# Side-chain swaps in a minibinder against a dirigent protein

The target is a dirigent protein from Malpighiales, possibly one domain of it: MTRTSLLLSLAIIFSMDAAHGNIPSAIKVVENRNTWKSLTLFGSHMMADDPLTEGPDPNSKLVGWAQGLYGSASQHDISLIMALSFGFVDGDYSGSSVSVLGRKSAASRVREMPVVGGTRVFRLARGYAVAETYWLNVLIGDAIVHYNVTIVHY

The starting minibinder, 91 residues long: MISYYEDDNSLYIYARFRPKTPPDSSEEHLLHMLAMFAFFAFDFVDKKEVKDQAKQLIKLIEKVIEDDGDDDDDDKEDLKEIKDAFKKFLR

Predicted starting complex, target first:
């Protein structure tokens, strides 16, 4: 088990404590910066390369790909950063993309991420994406997230 | 010109998060499951299902701790902290 993977696992612990209203004690462990005993949530990440579909059914039409990263981005609390490009491969938006960049608090029931830009049809796009976990099974490593993306573009 | 997509032009899309390559070891498998829990469980409306999966994760953590023996005390301590956090979450 790598140290980076363990740091991500500790971010999970802090997220669970925050969801119960507890402040994780490991946030206070940063007092010794000259050793690896300091817990640092900063820098841990996972890469995403996920199909985008019109609906949650496994046979739903593929419309694109969500590609990017999820990372632990705070030295002081439990916060995750998500940076995703939604690249479309179907319909009038084929070849265009929309980018979202947002912070996810573990205690938040609703994830909102700003649309920070896009390409082609979505040049100079702004807006927001609201994410909800539609279905989750961690034991088989599978999740479906519903995004409602509201886009303002030229 | 600016276009608004709040009614008929909102994009409703579903992203399926699944690894393309299976984890190579039980430790990598556990870390993947923990990441999935951290990223997706807290805004999943079915709270009973979240708690049931947390119970299964505790069992897997205990199995990984048991299988490691004496190989790495730092890793064992980290896993015990994770297990305790899941137990507190379930209370």
């Amino acid at each position: 088990m790598t140290r980076t993977s363990l740091l991500l696992s500790l971010a999970i612990i802090f997220s669970m404590d925050a969801a119960h209203g507890n402040i994780p004690s490991a946030i206070k462990v940063v007092e010794n910066r000259n050793t690896w005993k300091s817990l640092t949530l900063f820098g841990s990440h996972m890469m995403a390369d996920d199909p985008l579909t019109e609906g949650p059914d496994p046979n739903s039409k593929l419309v694109g790909w969500a590609q990017g990263l999820y990372g632990s981005a705070s030295q002081h609390d439990i916060s995750l950063i998500m940076a995703l490009s939604f690249g479309f491969v179907d319909g009038d938006y084929s070849g265009s993309s929309v980018s979202v960049l947002g912070r996810k608090s573990a205690a938040s029931r609703v994830r909102e991420m700003p649309v920070v830009g896009g390409t082609r049809v979505f040049r100079l796009a702004r807006g927001y994406a609201v994410a909800e976990t539609y279905w989750l099974n961690v034991l088989i490593g599978d999740a479906i997230v519903h995004y409602n993306v509201t886009i303002v573009h030229y | 010109m600016i276009s608004y997509y709040e009614d008929d032009n909102s994009l409703y899309i579903y992203a399926r998060f699944r690894p393309k390559t299976p984890p190579d070891s039980s430790e990598e498998h556990l870390l993947h499951m923990l990441a999935m829990f951290a990223f997706f469980a807290f805004d999943f409306v079915d709270k009973k299902e979240v708690k049931d999966q947390a119970k299964q994760l505790i069992k897997l953590i205990e199995k990984v701790i048991e299988d490691d023996g004496d190989d790495d005390d730092d890793d064992k301590e980290d896993l015990k902290e994770i297990k305790d956090a899941f137990k507190k979450f379930l209370r």

At the site, a binder strand pairs with the target's strand around Val145–Val149. The binder's first helix lies against target Met46, Tyr70 and Thr133–Leu139, and its third meets the target's N-terminal helix. All structures and outcomes here come from modelling, without experimental testing. Each variant is compared with the current lead, initially the starting design.

## L11Q, M36F and F86L

What follows from a polar strand residue and two hydrophobic helix swaps? Predicted binding is essentially unchanged, so the lead stays. Binder Gln11 keeps its backbone hydrogen bond but loses leucine's packing against target Phe88, Tyr93 and Ile151. Phe36 adds target Met46, while Leu86 still touches target Met16. Gains and losses may cancel.

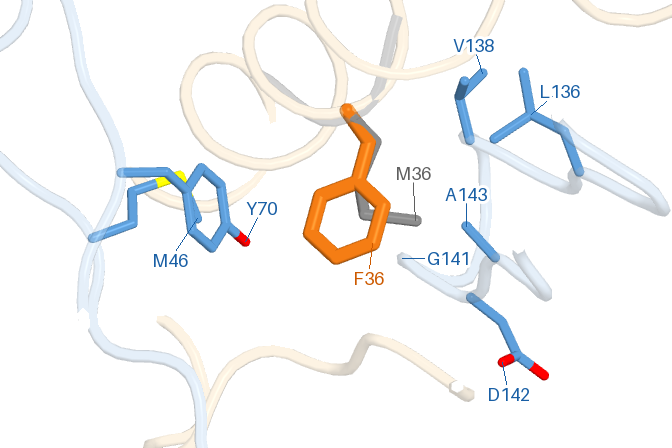
M36F near target Met46 and Val138, with the old side chain gray, the new orange and target residues blue. Here and below, any dashes link polar atoms that lie close in one sampled model; the discussion ignores those that don't recur across predictions.

## L34V, Q53K and E81L

How does one swap in each helix fare? The variant comes out behind in the prediction, with no reliable placement. Binder Leu34 and Glu81 only graze the target in the lead, whereas Gln53 hydrogen-bonds to the backbone of target Leu136 and Val138. Lysine may fit there poorly, but its effect is not isolated.

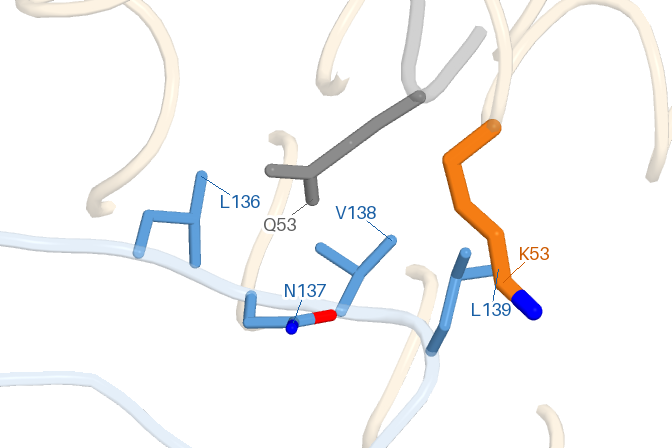
Q53K, laid onto the earlier pose, near target Leu136 and Val138.

## L31I, D43G and I82K

What if helix 1 takes isoleucine and glycine, and helix 3 lysine? Predicted binding is reduced, and the pose shifts. Binder Gly43 loses aspartate's salt bridge to target Arg111. Ile31 and Lys82 leave the target's N-terminal region, the lysine finding the backbone of target Ser74 and Gln75. These new contacts apparently do not compensate.

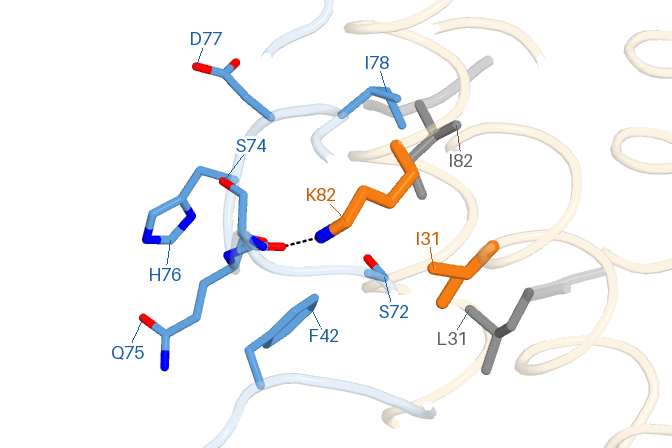
I82K and L31I near target Ser72, Ser74 and Gln75, with the old binder laid onto the new pose.

## I13H, L34W, D75Y and A85H

Do four ring-bearing side chains help? This variant falls behind in the prediction and adopts a different pose. Binder His13 hydrogen-bonds to target Asp50 and pairs with Val145 instead of Tyr147, suggesting that the strand has slipped. The three new helix residues find no lasting partners.

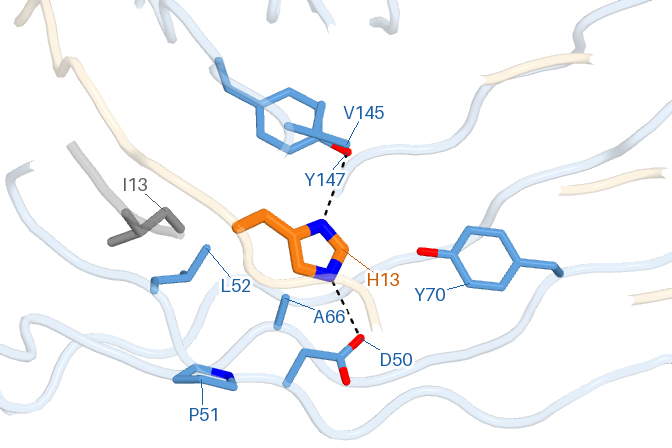
I13H near target Asp50, Val145 and Tyr147, with the old binder laid onto the new pose.

## E6K, F39L and I82Q

What about a loop charge reversal with swaps in helices 1 and 3? Predicted binding is reduced, and no dependable pose emerges. In the lead, binder Glu6 touches target Thr150, Phe39 rests on target Met46, Tyr70 and Leu80, and Ile82 on target Ser9 and Ile13. Disturbing any of these could matter.

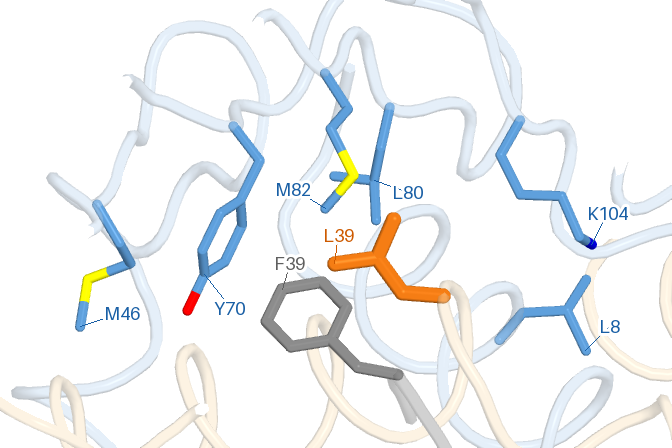
F39L near target Met46, Tyr70 and Leu80.

## H32Q, F44I and D78A

How do swaps in helix 1, the following loop and helix 3 combine? Predicted binding is improved, and all three enter the current lead. The pose shifts, and binder Ala78, now uncharged, settles against target Leu6. Yet Gln32 holds no contact, and Ile44 keeps only Thr133 of phenylalanine's four target partners, so contacts explain the gain poorly.

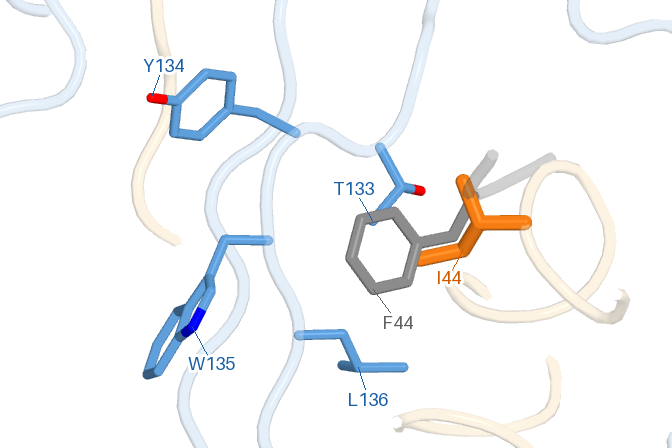
F44I beside target Thr133 through Leu136.

## I13F

Does an aromatic side chain suit this strand position? The variant comes out ahead in the prediction and becomes the current lead. The pose shifts, but binder Phe13 retains isoleucine's backbone pairing with target Tyr147 and packing on Leu52 and Phe86. It adds packing on target Phe88, Tyr147 and Val149, probably filling this hydrophobic patch more completely.

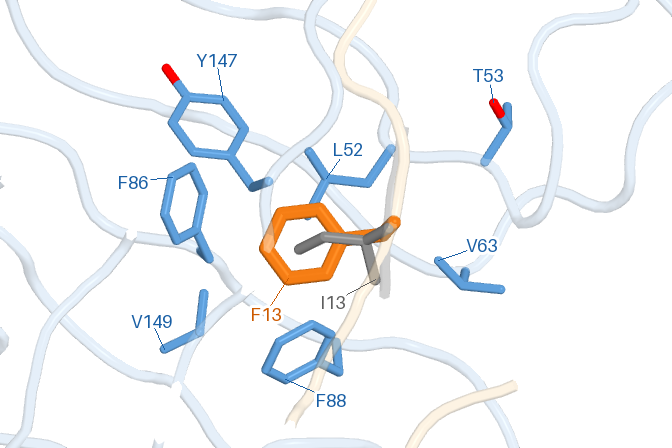
I13F among target Leu52, Phe86, Phe88, Tyr147 and Val149.

## F13L, L34F and F42W

What if the strand residue shrinks while two in helix 1 grow? Predicted binding is sharply reduced. Binder Leu13 loses packing on target Phe86, Tyr147 and Val149. In the shifted pose, Phe34 touches target Leu8, and Trp42 trades target Met16 for Ala106. An underfilled patch is plausible, though the bulkier swaps may contribute.

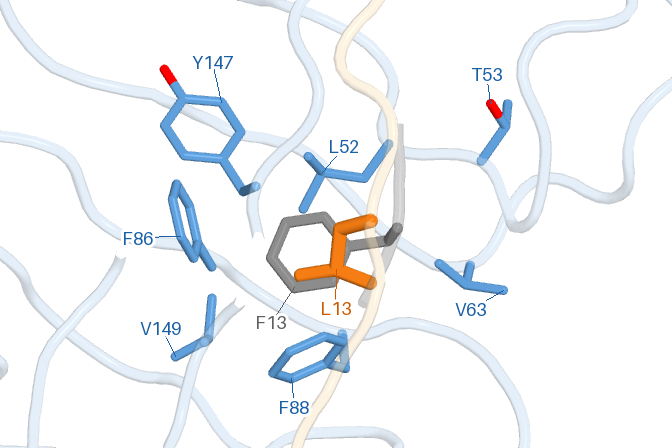
F13L near target Leu52, Phe86 and Phe88.

## F17M, Q32L, A38F and A85G

How does methionine at the strand's end fare alongside three helix swaps? The variant lands far behind in the prediction, with a shifted pose. Binder Met17 loses the ring's contacts with target Leu84, Val145 and Tyr147, a possible cause. Phe38 moves from target Ile12 to Ser15 and Ile78, while Leu32 and Gly85 offer little contact.

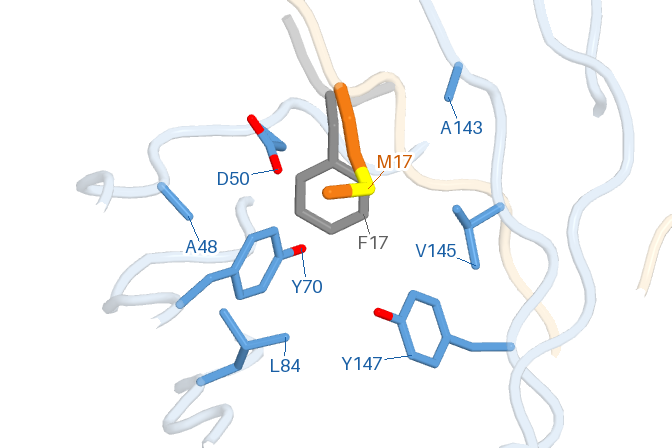
F17M near target Asp50, Leu84, Val145 and Tyr147.

## R18K, L34F and L79F

Can a conservative loop swap accompany two new helix phenylalanines? Predicted binding drops steeply, and the pose shifts. Binder Lys18 preserves arginine's salt bridge to target Asp142, Phe34 gains target Leu41 and Ile78, and Phe79 stays clear. These contacts leave the loss unexplained.

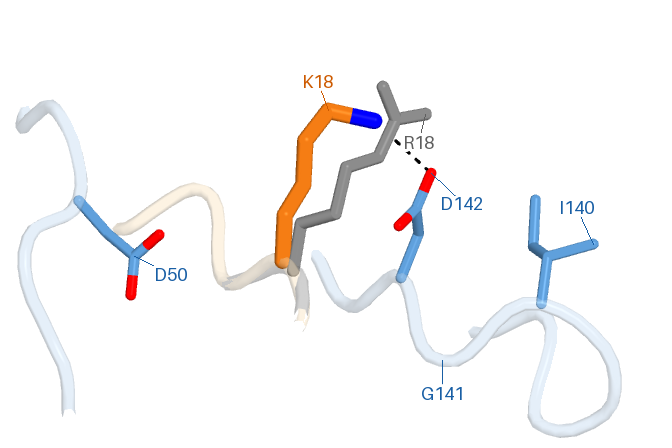
R18K beside target Asp50 and Asp142.

## M1S, I2L, V45P and F89Y

What comes of swaps near both termini plus a loop proline? Predicted binding is improved, and all four are carried forward. The binder's previously unengaged N-terminus attaches: Ser1 hydrogen-bonds to target Glu54, and Leu2 nestles against target Val63, Phe88 and Tyr93. This may explain the gain, since Pro45 merely retains target Glu132 and Tyr89 loses target Met16.

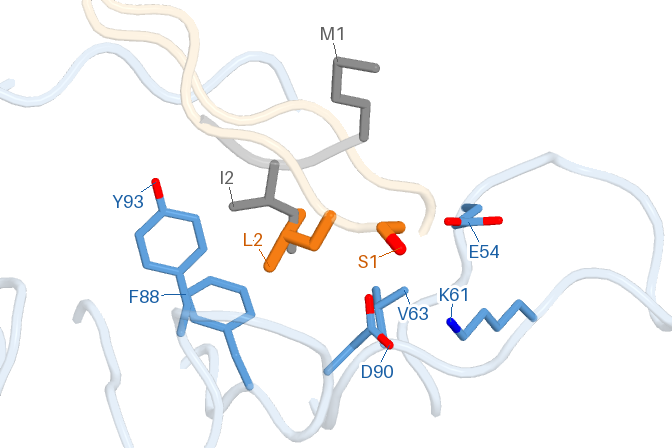
I2L and M1S near target Glu54, Val63, Phe88 and Tyr93.

## F39Q, I44L and K47E

What about glutamine in helix 1, a loop leucine and a charge reversal in helix 2? This variant comes out ahead in the prediction and becomes the current lead. Binder Gln39 keeps target Tyr70 and Leu80, exchanging Gly71 for Met82. Leu44 adds a backbone hydrogen bond to target Arg109, and Glu47 forms a salt bridge with target Arg3 where lysine had no partner. Complementary charge may help, but credit cannot be divided.

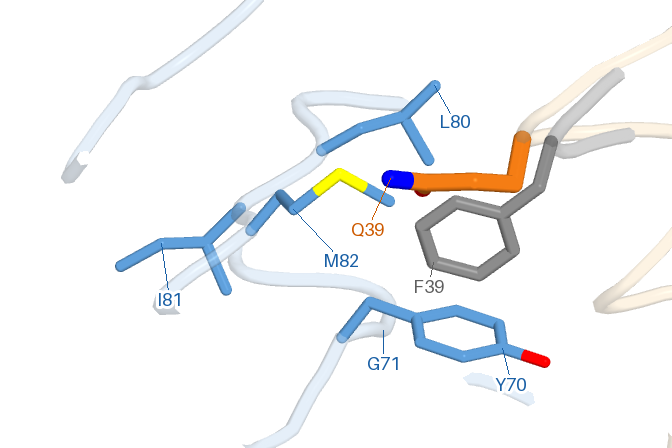
F39Q beside target Tyr70, Leu80 and Met82.

## F13M, R16G, F42Q and A78K

How do two strand swaps and two polar helix residues fare? Predicted binding is greatly reduced, without a trustworthy pose. The swaps remove binder Phe13's ring and Arg16's salt bridge to target Asp142. They also replace Phe42, which rests on target Arg3 and Leu7, and Ala78, now against target Trp36. Several supports probably weaken together.

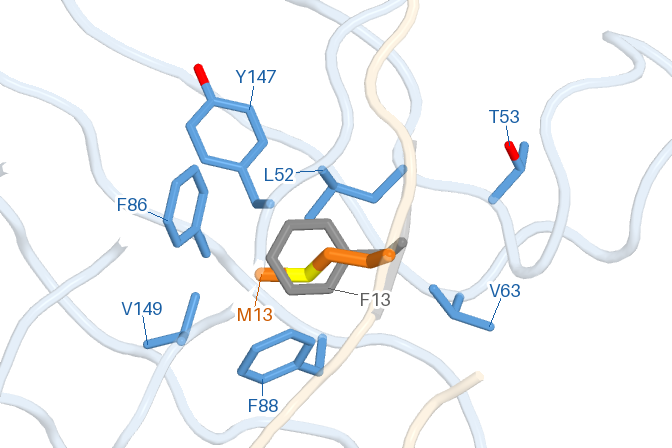
F13M near target Leu52, Phe86 and Phe88.

## F13E, L31Q and D43E

What happens with a strand glutamate and two swaps in helix 1? The variant finishes far behind in the prediction. Binder Glu13 leaves target Phe86 and Phe88, pairs with Val145 and approaches the like-charged Asp50, again suggesting strand slippage. Gln31 adds a hydrogen bond to target Ser38 and Glu43 a salt bridge to target Arg111, apparently without compensating.

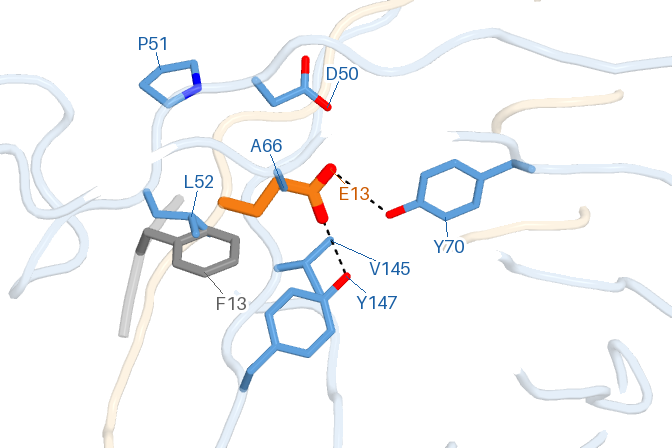
F13E near target Asp50, Val145 and Tyr147, with the old binder laid onto the new pose.

## Y89G

Does the end of helix 3 need its side chain? Predicted binding falls sharply with glycine. In the current lead, binder Tyr89 has come to rest on target Met1, Thr2, Arg3 and Leu6. Gly89 loses them all, and the pose shifts. Lost packing and glycine's weak helix preference could both contribute.

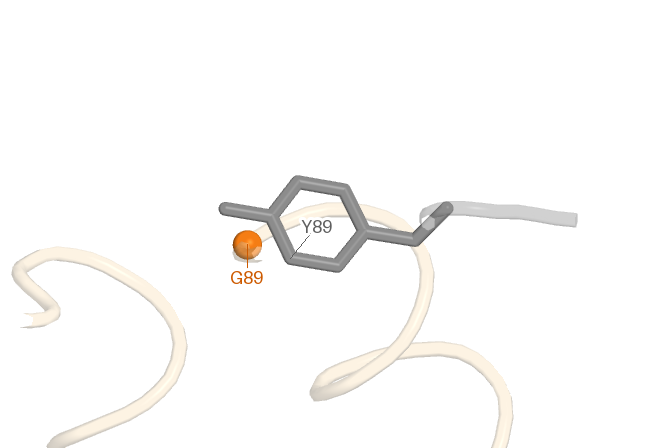
Y89G, with the old binder laid onto the new pose and no target residue near enough to draw.

## A15E

Can the strand's small alanine become glutamate? Predicted binding is about the same, and the lead is retained. Binder Glu15 keeps its pairing with target Val145 and gains hydrogen bonds to Tyr70 and Tyr147. These may offset its closeness to target Asp50 and binder Phe17's reduced packing. An acid near Asp50 is therefore not necessarily costly.

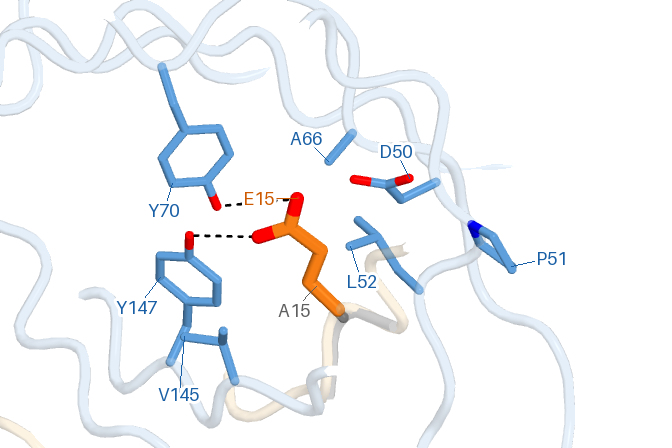
A15E near target Asp50, Tyr70 and Tyr147.

## F37L

Can leucine replace this phenylalanine in helix 1? Predicted binding is greatly reduced. Binder Phe37 spans target Leu6 and Val138, whereas Leu37 reaches only Val138. Binder Asp43 also loses its bonds to target Lys104 and Thr133, suggesting that the ring helps seat the whole helix.

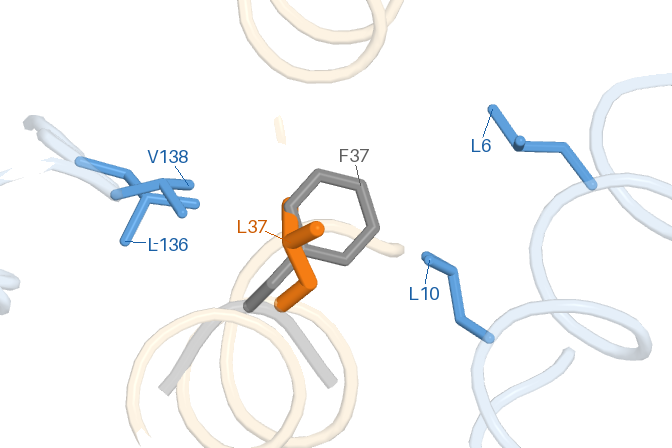
F37L near target Leu6 and Val138.

## What the target wants from a binder

The best design, far ahead of the start in predicted binding and with a confidently modelled interface, carries M1S, I2L, I13F, H32Q, F39Q, F44L, V45P, K47E, D78A and F89Y.

Its sequence: SLSYYEDDNSLYFYARFRPKTPPDSSEEHLLQMLAMFAQFAFDLPDEKEVKDQAKQLIKLIEKVIEDDGDDDDDDKEALKEIKDAFKKYLR

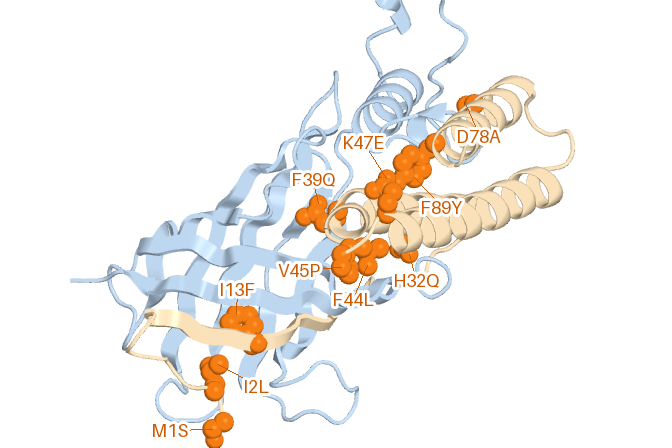
The final complex, with the target pale blue, the binder pale orange and changed side chains as orange spheres.

The predictions favor a binder strand paired in register with the target's, placing phenylalanine at 13 against target Leu52, Phe86 and Phe88. They also favor Phe37 bridging target Leu6 and Val138, and Tyr89 covering the target's N-terminus. Single swaps support these three choices.

Less directly, they favor hydrophobic binder residues at 2 and 17, and complementary charges: Arg16 and Arg18 facing target Asp142, Asp43 facing target Lys104, and Glu47 facing target Arg3. Position 15 tolerates alanine or glutamate. The predictions argue against leucine at 37 and glycine at 89 and, from combined swaps only, against smaller or polar residues at 13 and aromatic bulk at 34.